Designing a minibinder against a mycobacterial AraC/XylS-type protein

A glutamate stands out among the leucines and phenylalanines at the binding site of this target, an HTH araC/xylS-type domain-containing protein from Mycobacterium.

Target sequence: MRDGNVFTDVIAANPGANHSVKSLAAQASLSTRQLTRLFQAELGTTPARYVEMVCIDAARAALDAGRSVADTARLAGFGSPGTLRRVFIAHLGVSPKTYRDRFRTAAR

Starting binder, 92 residues: SEEEKVEKARKVVEKFKEALKKGEDAFALVELLREIIKELKKVKRKNALEIIKEALSEAAKIAEGNEKGEFMVWFFQLMAMHKLGFTAKELN

The two are predicted to dock like this:
Amino acid sequence: MRDGNVFTDVIAANPGANHSVKSLAAQASLSTRQLTRLFQAELGTTPARYVEMVCIDAARAALDAGRSVADTARLAGFGSPGTLRRVFIAHLGVSPKTYRDRFRTAAR
Amino acid sequence: SEEEKVEKARKVVEKFKEALKKGEDAFALVELLREIIKELKKVKRKNALEIIKEALSEAAKIAEGNEKGEFMVWFFQLMAMHKLGFTAKELN
């Protein structure tokens, strides 16, 4: 069941949202420059930042499935666990480890 | 009247659906989306949500199997969330 996360729902509805600005542009039949202009004009953000949010949602799913932080970074398309950690904290306010372990300490 | 504003918004939605069927380019389709959103800002939130949900559902059927069309329906949802403040949950 979807948890009401906006980016998770959008990912499920867009078969071209595969973690790449280039693939989104191709789906839209636009150059990456044209796609960037469209996102900035209409959404006030860039395709790169949007893809980053998609990757964070994928990371949440991998962590929920019990993946290590290192495996999560690789599976979600981050270049390293350090990059995942920084971006994840920026978006969610907690580290990937803290997020993954949030239910292990609550046997309630 | 509220009814006249609703009808005007629905007419622009029909233009968008027809343009989507014709395979018009992304910038032409976005201009129509901007017009839909402009008209929906003039109606009550409840009516705007109803119109958007219907439009997304209908456009998704039109766009099925067409990559550009599917992108445009998805982009419409993002524009509605950004410009009108709807959540993905409300739109599903």

That glutamate, Glu42, forms salt bridges with Arg34 in the binder's second helix and Lys83 in its fourth. The fourth helix, which includes positions 67 to 83, supplies most of the interface. Every structure and effect described here is a computational prediction, not a measurement. Each candidate modifies the current lead, initially the starting binder.

Problem: How does F27W/N92Q change binding?

Solution: Predicted binding stays about the same. Trp27, in the binder's second helix, keeps target Leu30 and Gln34 but loses Arg37, while the binder's terminal Gln92 finds no lasting partner. Neither substitution is kept.

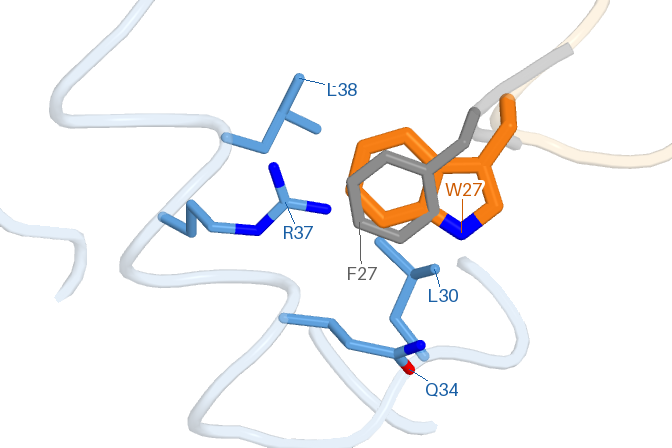
F27W beside target Leu30, Gln34 and Arg37, with the old side chain gray, the new one orange and target residues blue. Here and below, any dashes link polar atoms that lie close in one sampled model; the text goes by what most predictions agree on, which may be fewer bonds.

Problem: True or false: F75Y/L78V/K83L binds about as well as the current lead?

Solution: False; predicted binding is far worse. In the lead, Phe75 nestles against target Leu38, Phe39, Glu42 and Leu43. The candidate adds a hydroxyl there, shortens binder Leu78 and removes a charge paired with target Glu42. It cannot be placed reliably, so the cause is uncertain.

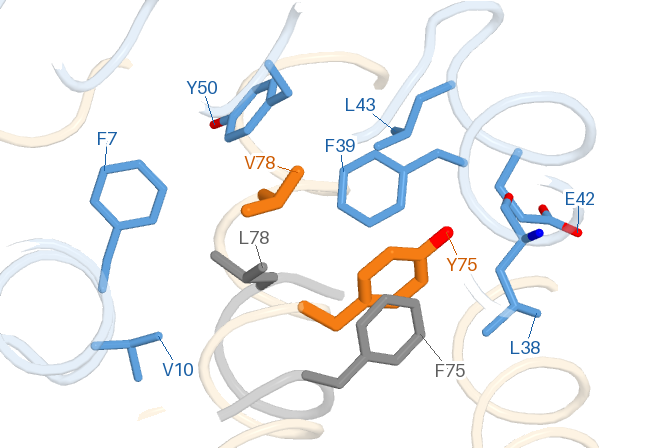
F75Y/L78V with target Leu38, Phe39, Glu42 and Leu43.

Problem: Is binding gained or reduced with F27V/L78K?

Solution: Neither, by prediction. Binder Val27 lets go of the target, suggesting that the original ring is dispensable. Binder Lys78 keeps target Leu43 and trades Val10 for Tyr50, its hydrocarbon stem perhaps standing in for leucine.

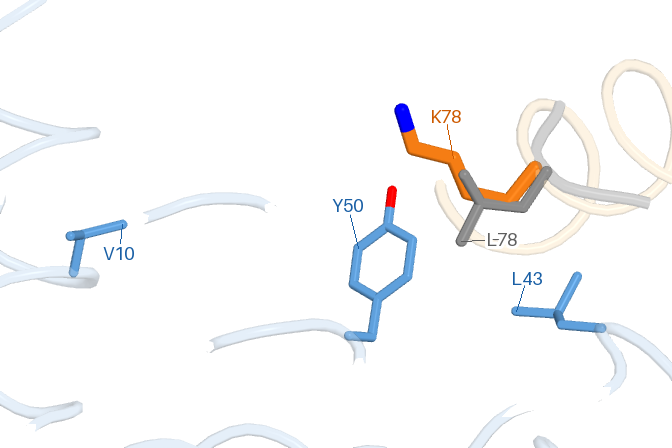
L78K with target Val10, Leu43 and Tyr50.

Problem: Would F27W/E70V/F75I disrupt binding?

Solution: Yes, modelled binding falls sharply. Binder Ile75 holds target Leu38 and Phe39 but loses Glu42 and Leu43. The binder shifts, its Val70 meeting target Val6 and its Trp27 reaching target Leu38. Isoleucine may fill the phenylalanine's place poorly, though its effect is not isolated.

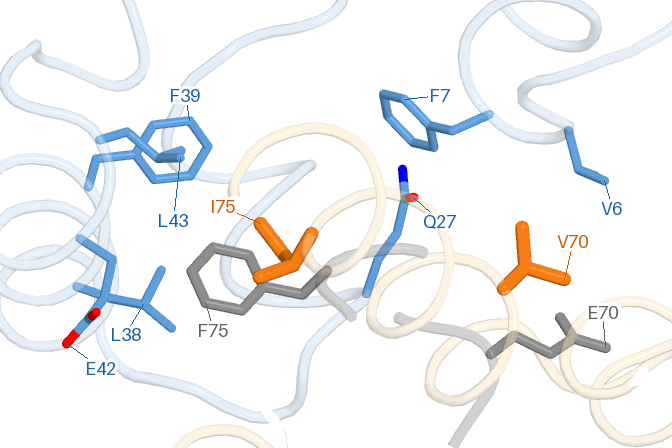
F75I/E70V with target Val6, Leu38, Phe39 and Leu43.

Problem: What does E70Q/W74F do to binding?

Solution: It leaves predicted binding much as it is. Binder Trp74 touches target Val10, Asn14, Leu24, Phe39 and Tyr50; its smaller replacement, in a shifted pose, touches Phe7 and Phe39. Binder Gln70 only grazes target Gln27. The broad tryptophan footprint seems unnecessary.

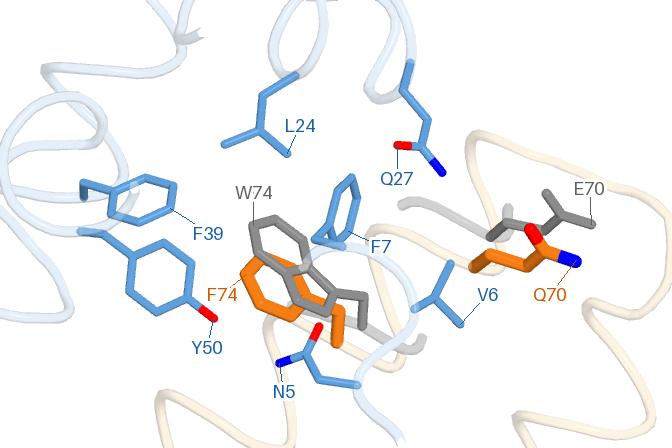
W74F/E70Q with target Phe7, Gln27 and Phe39.

Problem: E67Y/F75V/H82A and the current lead bind about equally. True or false?

Solution: False; the candidate is predicted to bind far worse, with no dependable pose. Binder Phe75 and His82 both cover target Leu43 in the lead, so shrinking them plausibly uncovers nonpolar surface. Binder Glu67 bonds to target Gln27 through its backbone, which tyrosine could in principle also do.

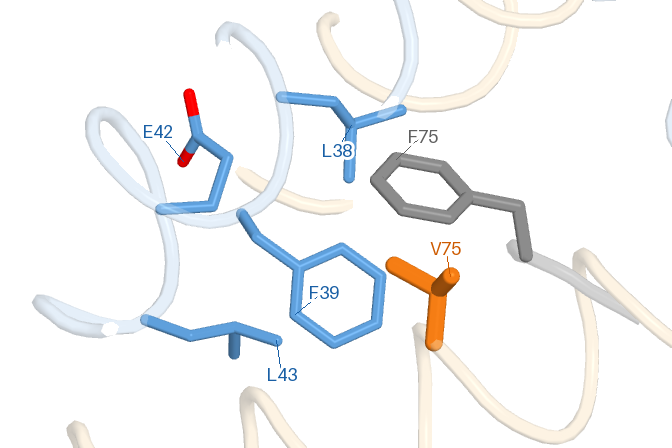
F75V with target Leu38, Phe39, Glu42 and Leu43.

Problem: Does binding rise or fall with F27L/R34K/W74N?

Solution: Predicted binding rises, and this becomes the current lead. Binder Leu27 keeps target Leu30, and binder Lys34 preserves the salt bridge. Binder Asn74 makes no lasting contact, but nearby Leu78 trades target Val10 for Phe7 and Tyr50. Removing the bulky tryptophan may let the helix settle, although no substitution earns the credit alone.

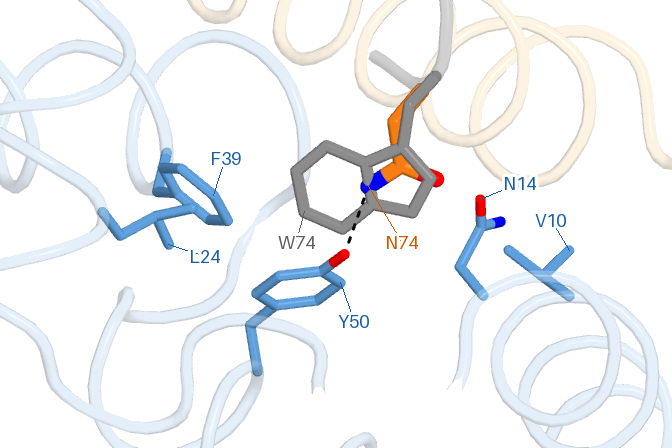
W74N with target Val10, Leu24, Phe39 and Tyr50.

Problem: Would L27Q/F75H/K83R interfere with binding?

Solution: Yes, predicted binding drops steeply, and no clear arrangement emerges. Arginine retains the charge facing target Glu42, but binder positions 27 and 75 both become more polar where they faced target leucines, a likely mismatch.

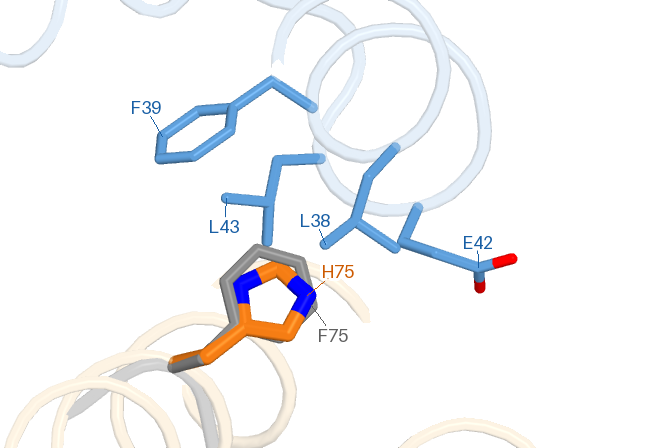
F75H with target Leu38, Phe39, Glu42 and Leu43.

Problem: Briefly, how does K68E/F75Q/H82Y affect binding?

Solution: It greatly erodes computed binding and leaves the pose unresolved. Glutamine probably suits the oily patch around binder position 75 poorly. The other substitutions may disturb binder Lys68's contact with target Ala28 and binder His82's hydrogen bond to the backbone of target Leu43.

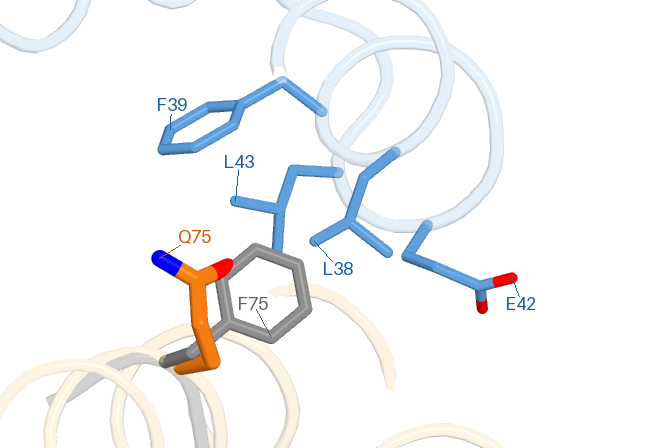
F75Q with target Leu38, Phe39, Glu42 and Leu43.

Problem: True or false: N74F/F75Y/H82K roughly matches the current lead?

Solution: False; modelled binding is far weaker. The binder shifts, with its Phe74 reaching target Phe7, Leu24 and Tyr50. Binder Tyr75 hydrogen-bonds to the backbone of target Leu38 but leaves Glu42, and binder Lys82 lacks histidine's hydrogen bond. New contacts need not mean a better fit.

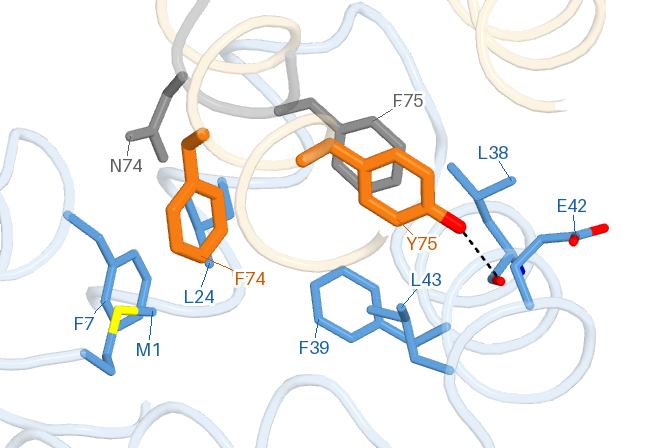
F75Y/N74F with target Phe7, Leu24, Leu38 and Phe39.

Problem: Is binding gained or reduced with K34M/F71W/A88L?

Solution: Reduced, the prediction says. Binder Met34 touches target Glu42 but cannot form a salt bridge. In a shifted pose, the larger binder Trp71 trades target Gln27 and Phe39 for Phe7 and a hydrogen bond to Leu24's backbone. Either change could be costly; binder Leu88 stays clear of the target.

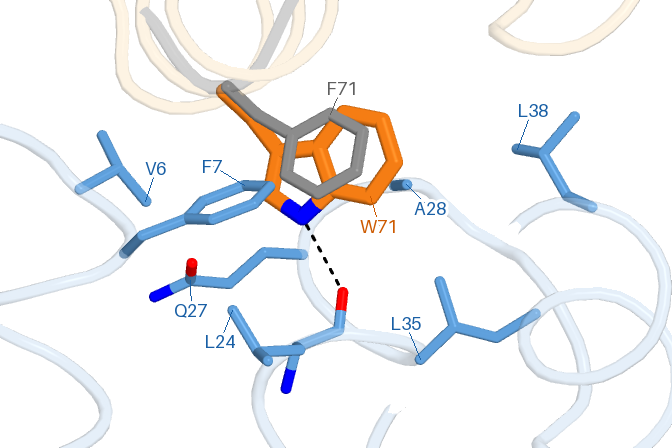
F71W with target Phe7, Leu24, Ala28 and Leu35.

Problem: Would V30L/L78E/A88Q disrupt binding?

Solution: No, predicted binding looks undisturbed. Binder Leu30 keeps target Leu38 and Glu42, and binder Gln88 remains free. Binder Glu78 retains target Phe7, Leu43 and Tyr50 and hydrogen-bonds to that tyrosine, which may offset the cost of placing a charge there.

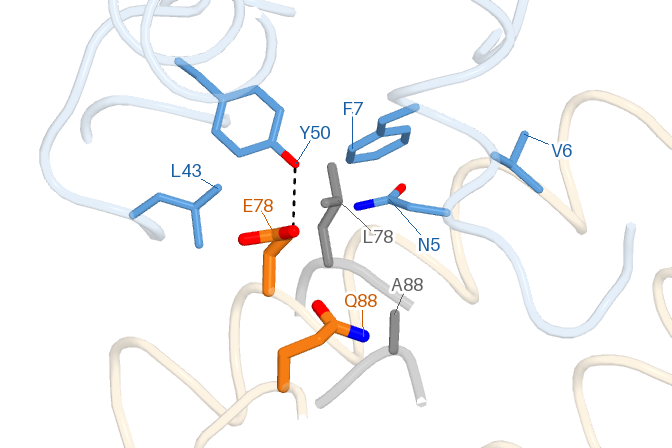
L78E/A88Q with target Phe7, Leu43 and Tyr50.

Problem: How does binding respond to E70R/A88K?

Solution: Computed binding hardly changes. Binder Arg70 rests on target Val6 where glutamate only brushed Gln27, and binder Lys88 skims target Asn5. These contacts appear peripheral.

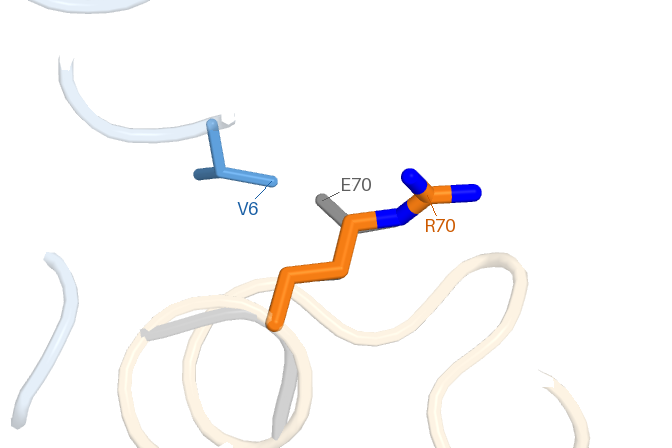
E70R with target Val6.

Problem: E67R/E70L/F71N binds about as well as the current lead. True or false?

Solution: False; it is predicted to bind worse. Binder Phe71 lies against target Gln27, Ala28, Leu35 and Phe39, whereas asparagine offers only a hydrogen bond to Gln27. Binder Arg67 touches that glutamine without the former backbone bond, and binder Leu70 meets target Val6. Lost nonpolar packing is a plausible cause.

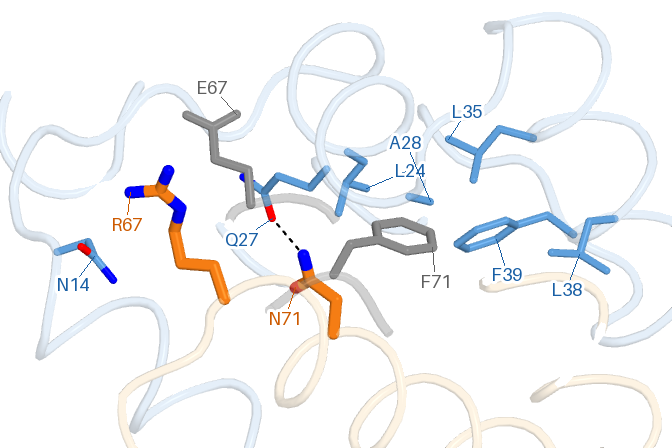
F71N/E67R with target Gln27, Ala28 and Leu35.

Problem: Does L27E/K34R/N74W strengthen or weaken binding?

Solution: It weakens predicted binding. Binder Glu27 loses target Leu30, while binder Arg34 keeps the salt bridge. The restored tryptophan reaches target Phe7, Leu24, Phe39 and Tyr50, but the pose moves and binder Leu78 loses target Phe7, consistent with crowding.

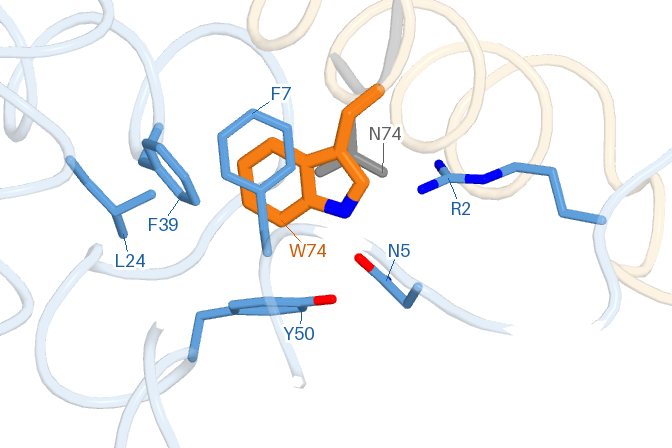
N74W with target Phe7, Leu24, Phe39 and Tyr50.

Problem: Would binding suffer with F75N/L78M/A88S?

Solution: Yes, a large loss is predicted, with no trustworthy placement. Binder position 78 has tolerated more drastic changes and position 88 has no stable partner, so suspicion falls on the small, polar Asn75.

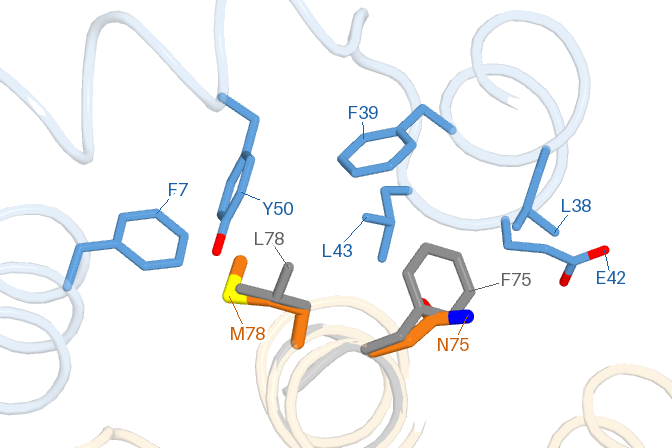
F75N/L78M with target Leu38, Phe39, Leu43 and Tyr50.

Problem: What effect does E67L/F75K have on binding?

Solution: Expected binding is much poorer, and the pose is uncertain. Binder position 67 bonds through its backbone in the lead, so the likelier cause is a charged lysine replacing the ring against target Leu38, Phe39 and Leu43, even with Glu42 nearby.

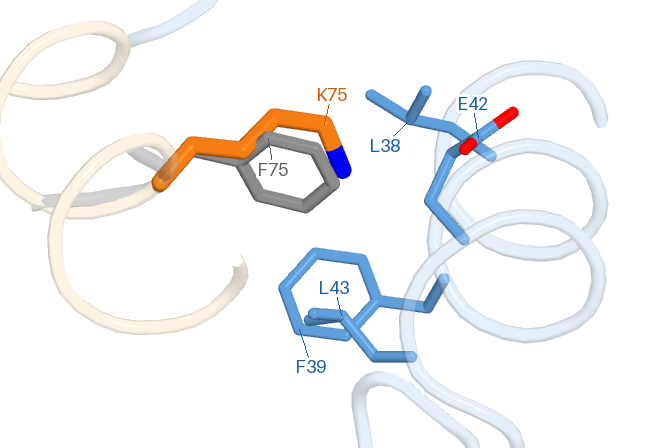
F75K with target Leu38, Phe39, Glu42 and Leu43.

Problem: True or false: F75L/M81N and the current lead bind about equally?

Solution: True, as modelled. Binder Leu75 keeps target Leu38 and Leu43 while losing Phe39 and Glu42; binder position 81 stays out of contact. Aromaticity thus seems optional, and leucine may fit where isoleucine and valine, branched nearer the backbone, do not. The lead stands.

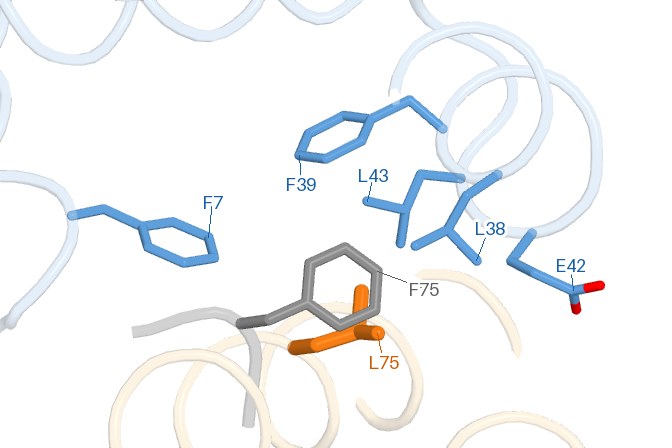
F75L with target Leu38, Phe39, Glu42 and Leu43.

Problem: Is binding gained or reduced with E64K/Q77E?

Solution: A gain is predicted, and both substitutions are kept. Where glutamine had no lasting partner, binder Glu77 forms a salt bridge with target Arg2 and rests against Val6. Binder Leu78 and Ala88 also reach target Val6 and Gly4, respectively. Binder Lys64, in a loop, makes no stable contact, so the new charge pair is the likelier, though unisolated, explanation.

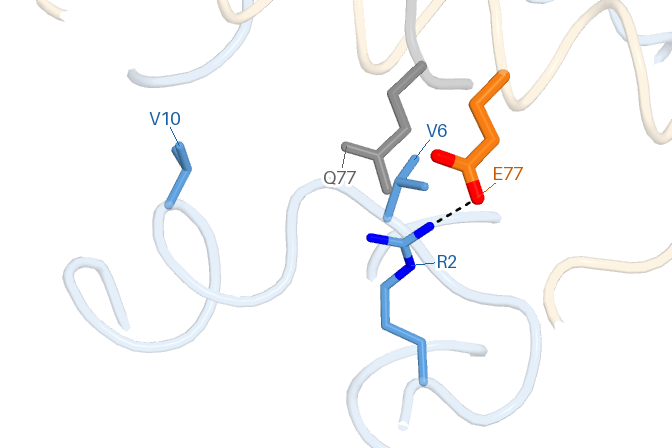
Q77E with target Arg2, Val6 and Val10.

The best design overall carries F27L/R34K/E64K/W74N/Q77E and is predicted to bind far better than the start, with a confidently modelled interface.

Final sequence: SEEEKVEKARKVVEKFKEALKKGEDALALVELLKEIIKELKKVKRKNALEIIKEALSEAAKIAKGNEKGEFMVNFFELMAMHKLGFTAKELN

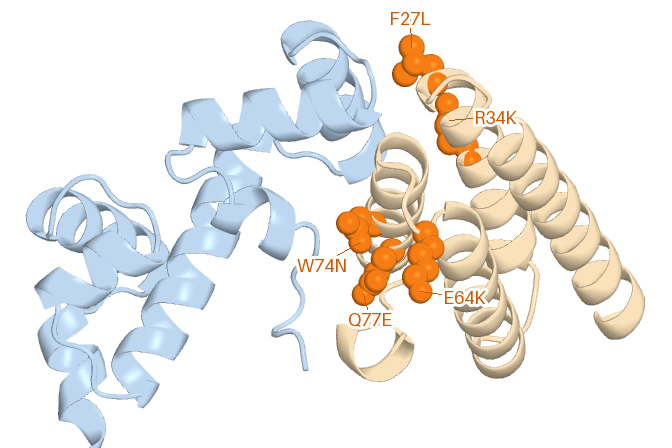
The final complex, with the target pale blue, the binder pale orange and side chains that differ from the start as orange spheres.

The predictions favor a nonpolar core on the binder's fourth helix: Phe71 against target Ala28 and Leu35, and Phe75, or leucine, against target Leu38 and Leu43. Around it they favor complementary charges, with binder Lys34 and Lys83 facing target Glu42 and binder Glu77 facing target Arg2. Hydrogen bonds complete the fit, from the binder's backbone at 67 and 68 to target Gln27, and from binder His82 to target Leu43's backbone.

On the binder, positions 27 and 78 accept varied side chains, and a modest one at 74 appears preferable to tryptophan. The predictions argue against polar, charged or beta-branched residues at 75, and against asparagine or tryptophan at 71, though each of these preferences is inferred from substitutions made in combination.